Interviewer: The site on this target, a putative amidophosphoribosyltransferase from Lewinellaceae, mixes hydrophobic side chains with polar backbone along its strands and loops. How does a nanobody cover the greasy parts while giving that backbone hydrogen-bond partners?

The target sequence is: MEVKIACPKCDWEPDGHKHWICDNCSTVFDTFETTGICPSCKKQFKDTECISCTKLSPHLDWYRNLDDWLMEQLAKIRERILADTE

The starting nanobody is: EVQLVESGGRLVRTGGSLRLSCAASGFPFSDYIMGWFRQAPGKEREVVAAINGGTGLATHASFVKGRFTISRDNAKNTVYLQMNSLKPEDTAVYYCAAYDPSLGQTLLGFAYWGQGTQVTVSS

Predicted starting complex, target first:
């Protein structure tokens, strides 16, 4: 299972372009490249506006399957470590 | 009524310098993010630089970093773009724009636009 990044309200998928602007320092950035952090002033944005539907959603809600993906990675790490310690 | 009026665009030679000005009225200028955009024929409009009114912090697109500098004078309601080391690829119509703080976090929040000023850089 892989993490999918999509708008929680309209399913728009980020395209890798810089659509967001920091209200603190005017930096234009891709908020999904930085996980919601302005790369210049380091302000953390808790919500992210969708360029397609213009609605705000919690930034973490954009990351679909995140919990399941994390559990899968931890299981893989555990299996690898246990195999090496025989 | 909101007005943004650009001036200063002209023909300059490669390597030359030019300063654009944008006079603003009809909104609380010092609270708005001001930006310069450009559009060459047949290309999409692109952000060149932006500057915050409260903090005075500015950012510049990577393709102009080190050559262009945005600045603002809140007492005169004016934003500037100093353009140095000009190249033929800088040829475009340059637009002044104002970011409406009520419109969120994206470039769609640039709600007010000037008519544009033509910059032409000859080889």
């Amino acid at each position: 299972m892989e993490v999918k990044i999509a708008c929680p309200k309209c399913d728009w998928e980020p395209d890798g372009h810089k659509h967001w602007i920091c209200d603190n320092c005017s930096t234009v950035f891709d908020t999904f490249e930085t996980t919601g952090i302005c790369p210049s002033c380091k302000k953390q944005f808790k919500d992210t506006e969708c360029i397609s539907c213009t609605k705000l959603s919690p930034h973490l809600d954009w990351y679909r399957n995140l919990d399941d993906w994390l559990m899968e990675q931890l299981a893989k790490i555990r299996e690898r470590i246990l195999a090496d310690t025989e | 009524e909101v007005q943004l009026v650009e001036s200063g665009g002209r023909l300059v030679r490669t390597g030359g310098s030019l300063r654009l000005s944008c006079a603003a009225s009809g909104f609380p200028f010092s609270d708005y993010i001001m930006g310069w955009f450009r559009q060459a024929p047949g290309k999409e409009r692109e952000v060149v630089a932006a500057i915050n009114g409260g903090t005075g912090l500015a950012t510049h697109a990577s393709f102009v970093k080190g050559r262009f500098t945005i600045s603002r004078d809140n007492a005169k309601n004016t934003v500037y773009l100093q353009m140095n080391s000009l190249k033929p690829e800088d040829t475009a119509v340059y637009y002044c724009a104002a970011y409406d703080p009520s419109l969120g976090q994206t470039l769609l929040g640039f709600a007010y636009w000037g008519q544009g000023t033509q910059v032409t850089v000859s080889s």

Designer: The structures here are computed rather than measured, and so are the binding changes, which reflect how a prediction rates each variant's interface. Each design modifies the template, meaning the best design so far. Substitutions are always in the binder, and numbering runs sequentially along each chain, without an antibody scheme.

Interviewer: In the binder, CDR2's Thr59 hydrogen-bonds to the backbone of target Ser26 and touches Thr27, while CDR3's Tyr99 rests on target Ile21. Does Thr59Met with Tyr99His reduce binding?

Designer: No, it increases predicted binding, and both enter the template. His99 stays on Ile21. Met59 gives up the hydrogen bond but lies along target Ser26, Thr27 and Val28, and binder Leu57 gains a backbone hydrogen bond to Ser26. Methionine's longer nonpolar reach may help, though this pair doesn't separate the substitutions.

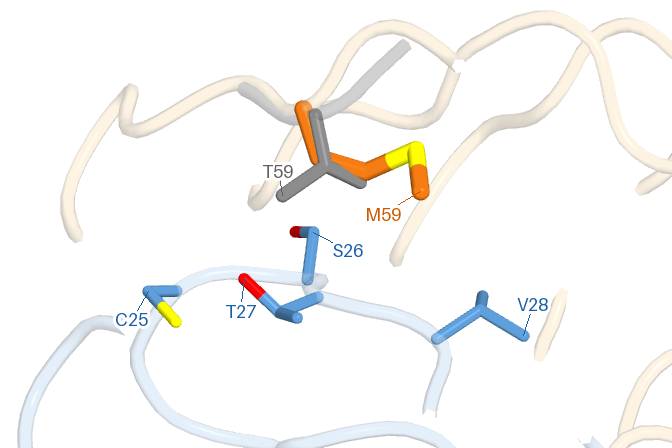
Thr59Met beside target Ser26, Thr27 and Val28, with the old side chain gray, the new one orange and target residues blue. Each close-up shows one of several predicted models, with close polar atoms joined by dashes; the text counts only contacts that most of the models share.

Interviewer: In CDR3, Leu103 grazes target Glu49, while Leu107 pairs backbones with target His19 and packs against it and Val28. Consider Leu103Ala with Leu107Gln. Does that raise, lower or preserve binding?

Designer: It lowers predicted binding sharply, leaving no reliable pose. A polar amide may suit Val28 poorly, but Leu103Ala could also contribute.

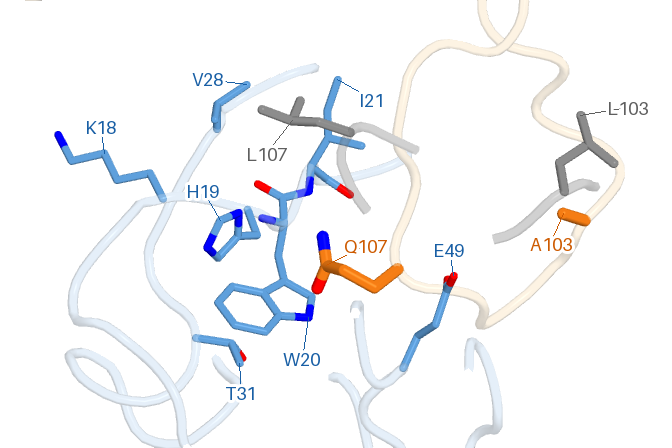
Leu107Gln and Leu103Ala, laid onto the earlier design's pose, near target His19, Val28 and Glu49.

Interviewer: CDR3's Leu108 leans on target Ile51. What is your best estimate of whether Leu108Arg strengthens, weakens or preserves binding?

Designer: It roughly preserves it, by this estimate, so the template stays. Arginine still contacts target Ile51 and adds a hydrogen bond to its backbone. Its aliphatic stem probably stands in for leucine, with the bond bringing little net benefit.

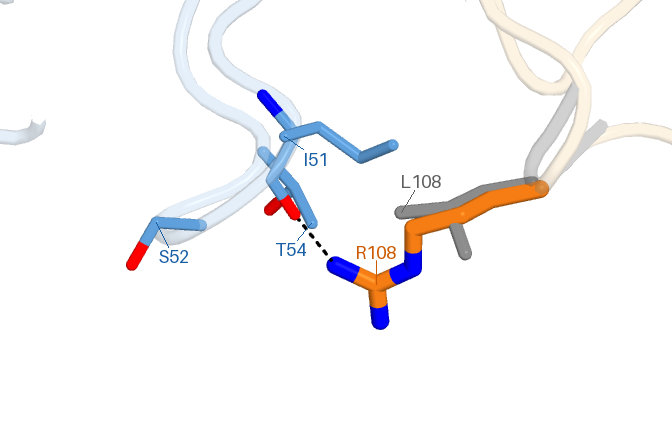
Leu108Arg near target Ile51, Ser52 and Thr54.

Interviewer: Thr106 in CDR3 sits against target Trp20 and Glu49. Would Thr106Asn be a gain or a loss?

Designer: A large predicted loss, and the binder cannot be placed with confidence. Both residues are small and polar, so threonine's methyl group and branched shape may be what fits beside the tryptophan.

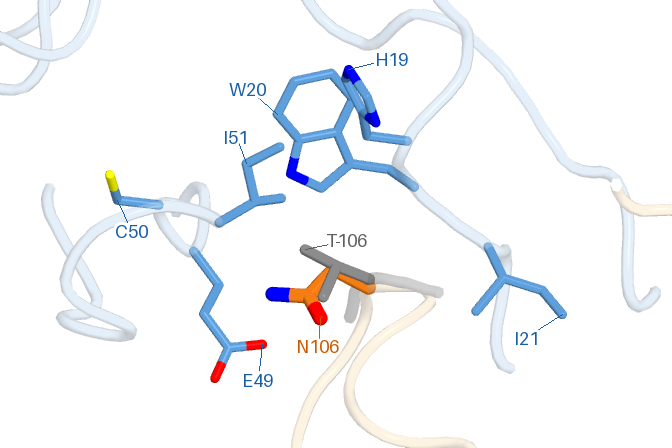
Thr106Asn near target Trp20, Glu49 and Ile51.

Interviewer: Binder Met59 spans target Ser26 to Val28, and binder Leu108 contacts target Ile51. Does Met59Thr with Leu108Arg leave binding unchanged?

Designer: No, predicted binding goes down. Thr59 recovers its hydrogen bond but misses Val28, and binder Leu57 loses its bond to Ser26. Arg108 bonds to the backbone of target Ile51 without packing there. Since Leu108Arg alone is about neutral, losing methionine is the likely cause.

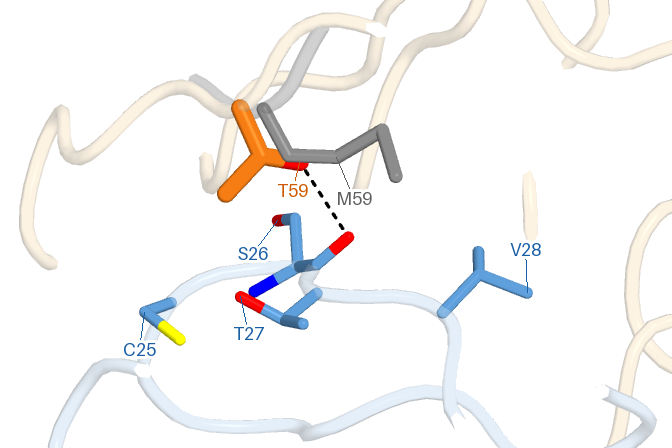
Met59Thr beside target Ser26, Thr27 and Val28.

Interviewer: CDR2's Asn52 hydrogen-bonds to the backbone of target Asp23 and, through its own backbone, to Ser26. CDR3's Phe110 covers target Ile21. Does Asn52Glu with Phe110Tyr reduce binding?

Designer: Yes, greatly, in the prediction, and no dependable pose emerges. Glutamate's side chain cannot donate a hydrogen bond and would bring negative charge near Asp23. Tyrosine's added hydroxyl may also fit poorly, so either could be responsible.

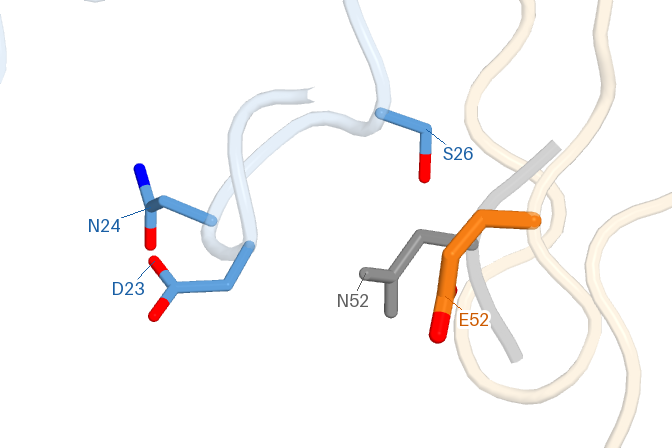
Asn52Glu near target Asp23, Asn24 and Ser26.

Interviewer: Ile33 in CDR1 also meets target Ile21. Consider Ile33Glu. Does it raise, lower or preserve binding?

Designer: It lowers modelled binding. Glu33 still touches Ile21 and hydrogen-bonds to target Ser26. Binder Asn52 gains contact with target Asn24, but binder Leu57 loses its bond to Ser26. Placing a charge against a hydrophobic residue probably costs more than the new bond repays.

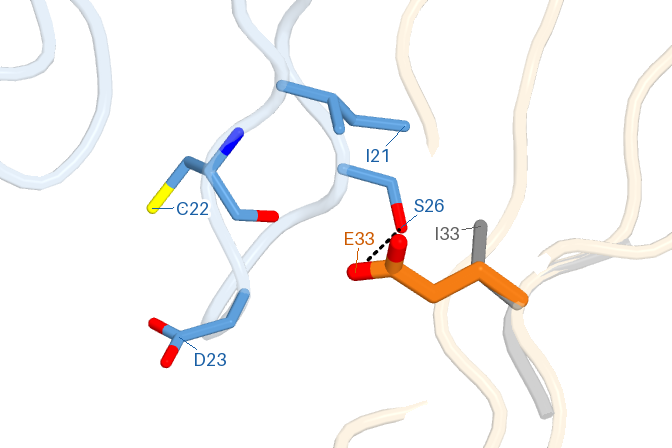
Ile33Glu near target Ile21, Asp23 and Ser26.

Interviewer: CDR2's Leu57 rests on target Cys25, with that backbone bond to Ser26, and binder Leu108 touches target Ile51. By your estimate, does Leu57Lys with Leu108His strengthen, weaken or preserve binding?

Designer: It is predicted to preserve it, more or less, and neither is carried forward. Lys57 keeps Cys25 but loses the bond, His108 keeps target Ile51, and binder Leu107 stops packing against target His19. Both replacements seem to offer enough surface to substitute for leucine.

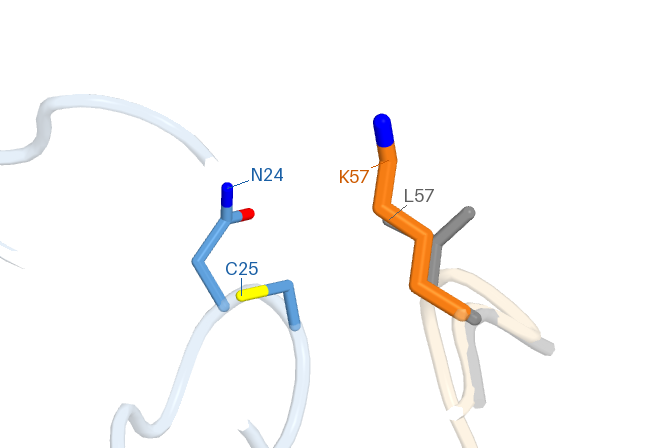
Leu57Lys beside target Asn24 and Cys25.

Interviewer: The binder's own Ile51, in CDR2, only brushes target Ser26. Would Ile51Gln be a gain or a loss?

Designer: A predicted gain, and it joins the template. Gln51 hardly reaches Ser26 either. Elsewhere, binder Leu57 gains contact with target Asn24, while binder Leu107 loses its packing against target His19. Direct contacts don't explain the gain, which may come from how CDR2 settles.

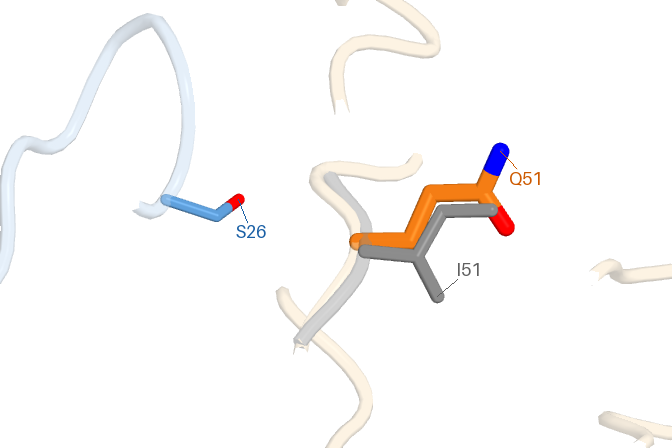
Ile51Gln near target Ser26.

Interviewer: Binder Gln51 skims target Ser26, and binder Leu57 now covers target Asn24 and Cys25 while bonding to Ser26. Does Gln51Ile with Leu57Gly leave binding unchanged?

Designer: No, computed binding goes down. Gly57 retains only the backbone bond. Binder Asn52 loses its bond to target Asp23, and binder Thr55 loses its bond and packing with Asn24. Undoing the glutamine probably costs something, and glycine may loosen the loop further.

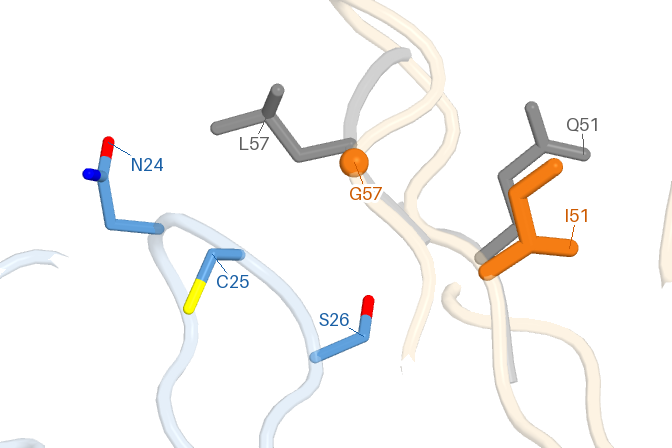
Leu57Gly and Gln51Ile near target Asn24, Cys25 and Ser26.

Interviewer: Given Gln51's marginal contact with target Ser26, does Gln51Ser reduce binding?

Designer: Yes, it reduces predicted binding. Serine's contact is equally marginal, and binder Leu57 loses its backbone bond to Ser26. Glutamine outperforms both isoleucine and serine, which suggests that length and polarity matter together, perhaps indirectly.

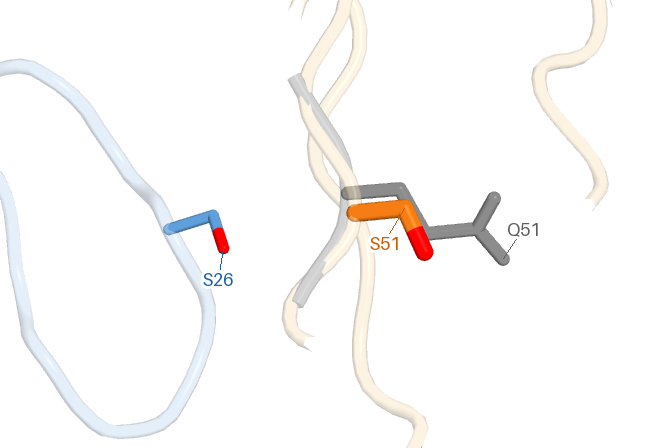
Gln51Ser near target Ser26.

Interviewer: Binder Leu108 and Phe110 lie against target Ile51 and Ile21, respectively. Consider Leu108Trp with Phe110Val. Does that raise, lower or preserve binding?

Designer: It lowers expected binding severely, with no trustworthy pose to inspect. Valine may leave Ile21 poorly covered, or tryptophan may crowd its neighbours. The pair cannot distinguish these explanations.

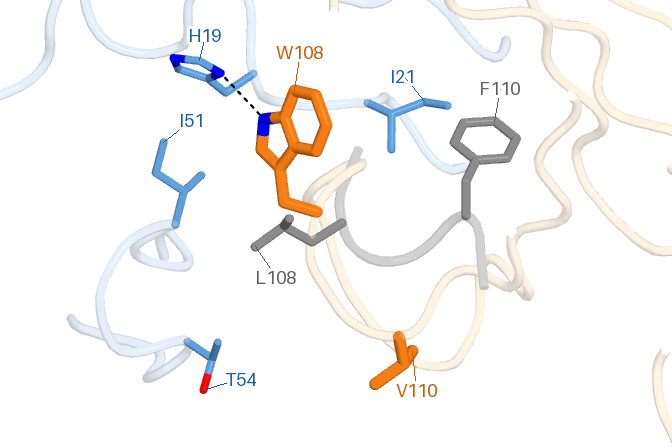
Leu108Trp and Phe110Val near target His19, Ile21 and Ile51.

Interviewer: CDR2's Thr55 touches target Asn24 and bonds to its backbone, while binder Met59 lies along target Ser26 to Val28. Could you estimate whether Thr55Ser with Met59Thr strengthens, weakens or preserves binding?

Designer: It weakens it, by the computed estimate. Ser55 keeps the bond but loses the packing. Thr59 again bonds to Ser26 and touches Thr27 without reaching Val28, and binder Leu57's bond to Ser26 disappears. Reduced nonpolar coverage at either position is a plausible reason.

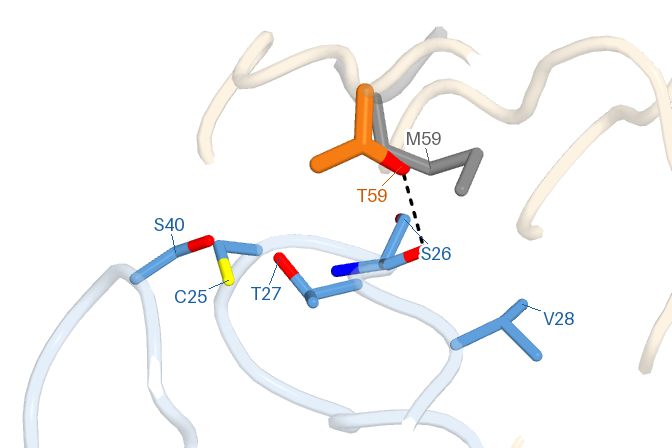
Met59Thr beside target Cys25, Ser26, Thr27 and Val28.

Interviewer: Binder Ile33 contacts target Ile21, and binder Leu57 contacts target Asn24 and Cys25 and bonds to Ser26. Would Ile33Thr with Leu57Phe be a gain or a loss?

Designer: A large loss, as modelled. Thr33 leaves Ile21 to touch and hydrogen-bond to Ser26, while Phe57 lies on target Cys25 and Ser40. Binder Asn52 loses its bond to target Asp23, and binder Thr55 and Met59 lose their packing on Asn24 and Ser26, respectively. Together, the substitutions appear to uncover Ile21 and unsettle CDR2.

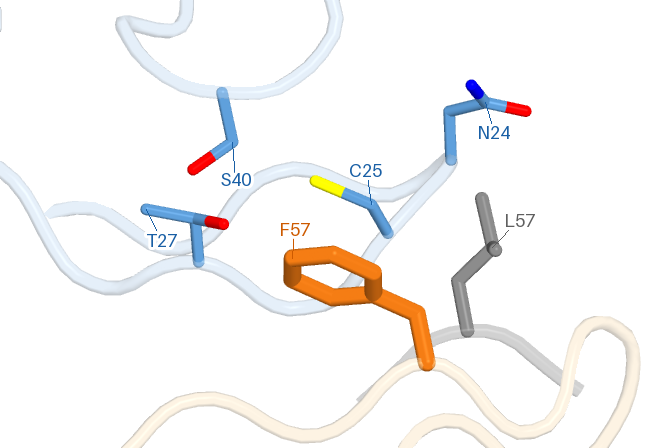
Leu57Phe near target Asn24, Cys25 and Ser40.

Interviewer: CDR1's Asp31 has no persistent target contact, and binder Leu108 still sits on target Ile51. Does Asp31Thr with Leu108Gly leave binding unchanged?

Designer: No, predicted binding goes up, and both enter the template. Neither new residue consistently touches the target, so contacts don't explain this. Glycine might ease the CDR3 backbone, or removing a negative charge might help, but neither is isolated.

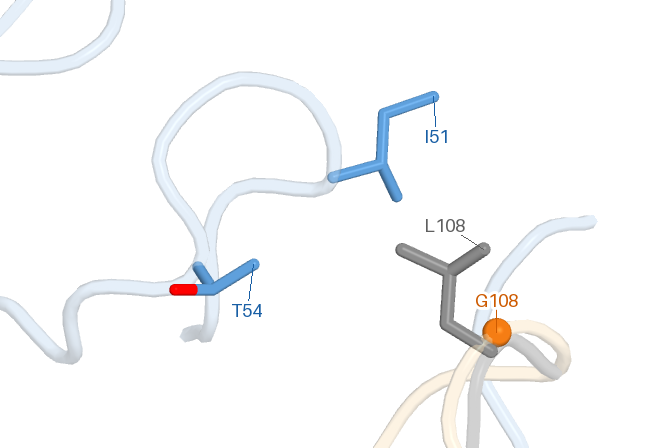
Leu108Gly near target Ile51 and Thr54.

Interviewer: Binder Ile33 remains against target Ile21. Does Ile33Leu reduce binding?

Designer: Yes, predicted binding falls steeply. Leu33 touches target Ile21 and Ser26, binder Thr106 gains a backbone bond to target Glu49, and binder Pro101 loses contact with target Asp23. These shifts don't readily explain so large a drop. Since the two residues are isomers, isoleucine's branching close to the backbone may be important.

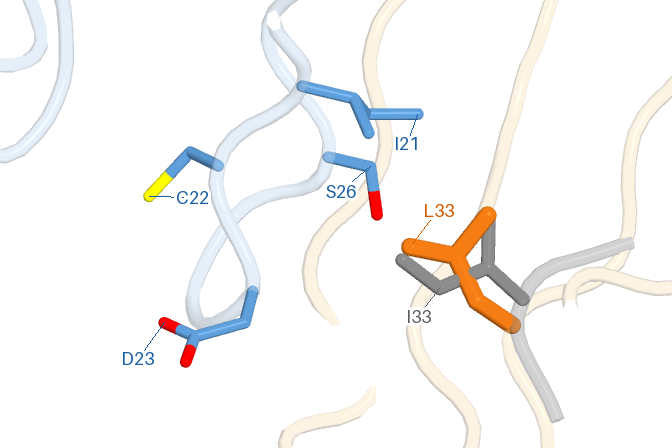
Ile33Leu near target Ile21, Asp23 and Ser26.

Interviewer: Which design comes out best overall?

Designer: The one carrying Asp31Thr, Ile51Gln, Thr59Met, Tyr99His and Leu108Gly. Its predicted binding is far better than the starting nanobody's, with moderate confidence in the modelled interface.

Its sequence is: EVQLVESGGRLVRTGGSLRLSCAASGFPFSTYIMGWFRQAPGKEREVVAAQNGGTGLAMHASFVKGRFTISRDNAKNTVYLQMNSLKPEDTAVYYCAAHDPSLGQTLGGFAYWGQGTQVTVSS

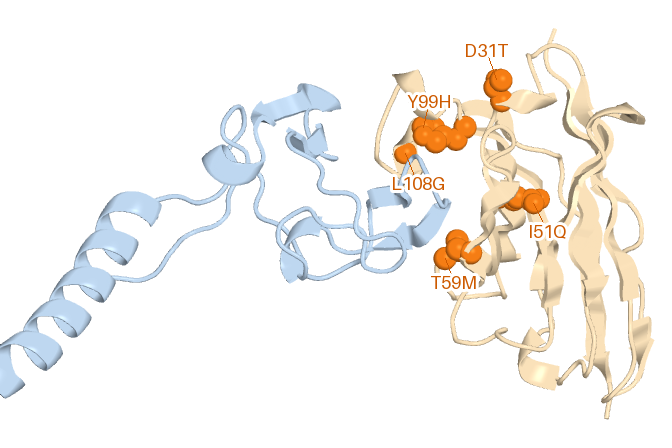
The whole final complex, with the target pale blue, the binder pale orange and side chains that differ from the start as orange spheres.

Interviewer: So what does this target want from a binder?

Designer: The predictions favor closely fitted hydrophobic cover alongside hydrogen bonds to the target's backbone. Binder Ile33 and Phe110 cover target Ile21, while binder Met59, Leu107 and framework Val47 gather around target Val28. In CDR3, Gln105 and Leu107 pair backbones with target Ile21 and His19, and Thr106 fits against target Trp20, Glu49 and Ile51. In CDR2, the short polar Asn52 and Thr55 bond to the backbone of target Asp23 and Asn24, with binder Leu57 covering target Asn24 and Cys25.

On the binder, they favor isoleucine at 33, threonine at 106, a long nonpolar side chain at 59 and glutamine at 51, despite its slight contact. Position 108 is more permissive and needs no side chain in the best design. They argue against charge at 33, shortening 59 to gain a hydrogen bond, and even the conservative-looking Ile33Leu and Thr106Asn. Replacing Asn52, Leu107 or Phe110, or putting glycine or phenylalanine at 57, also looks risky, though that evidence comes only from paired substitutions.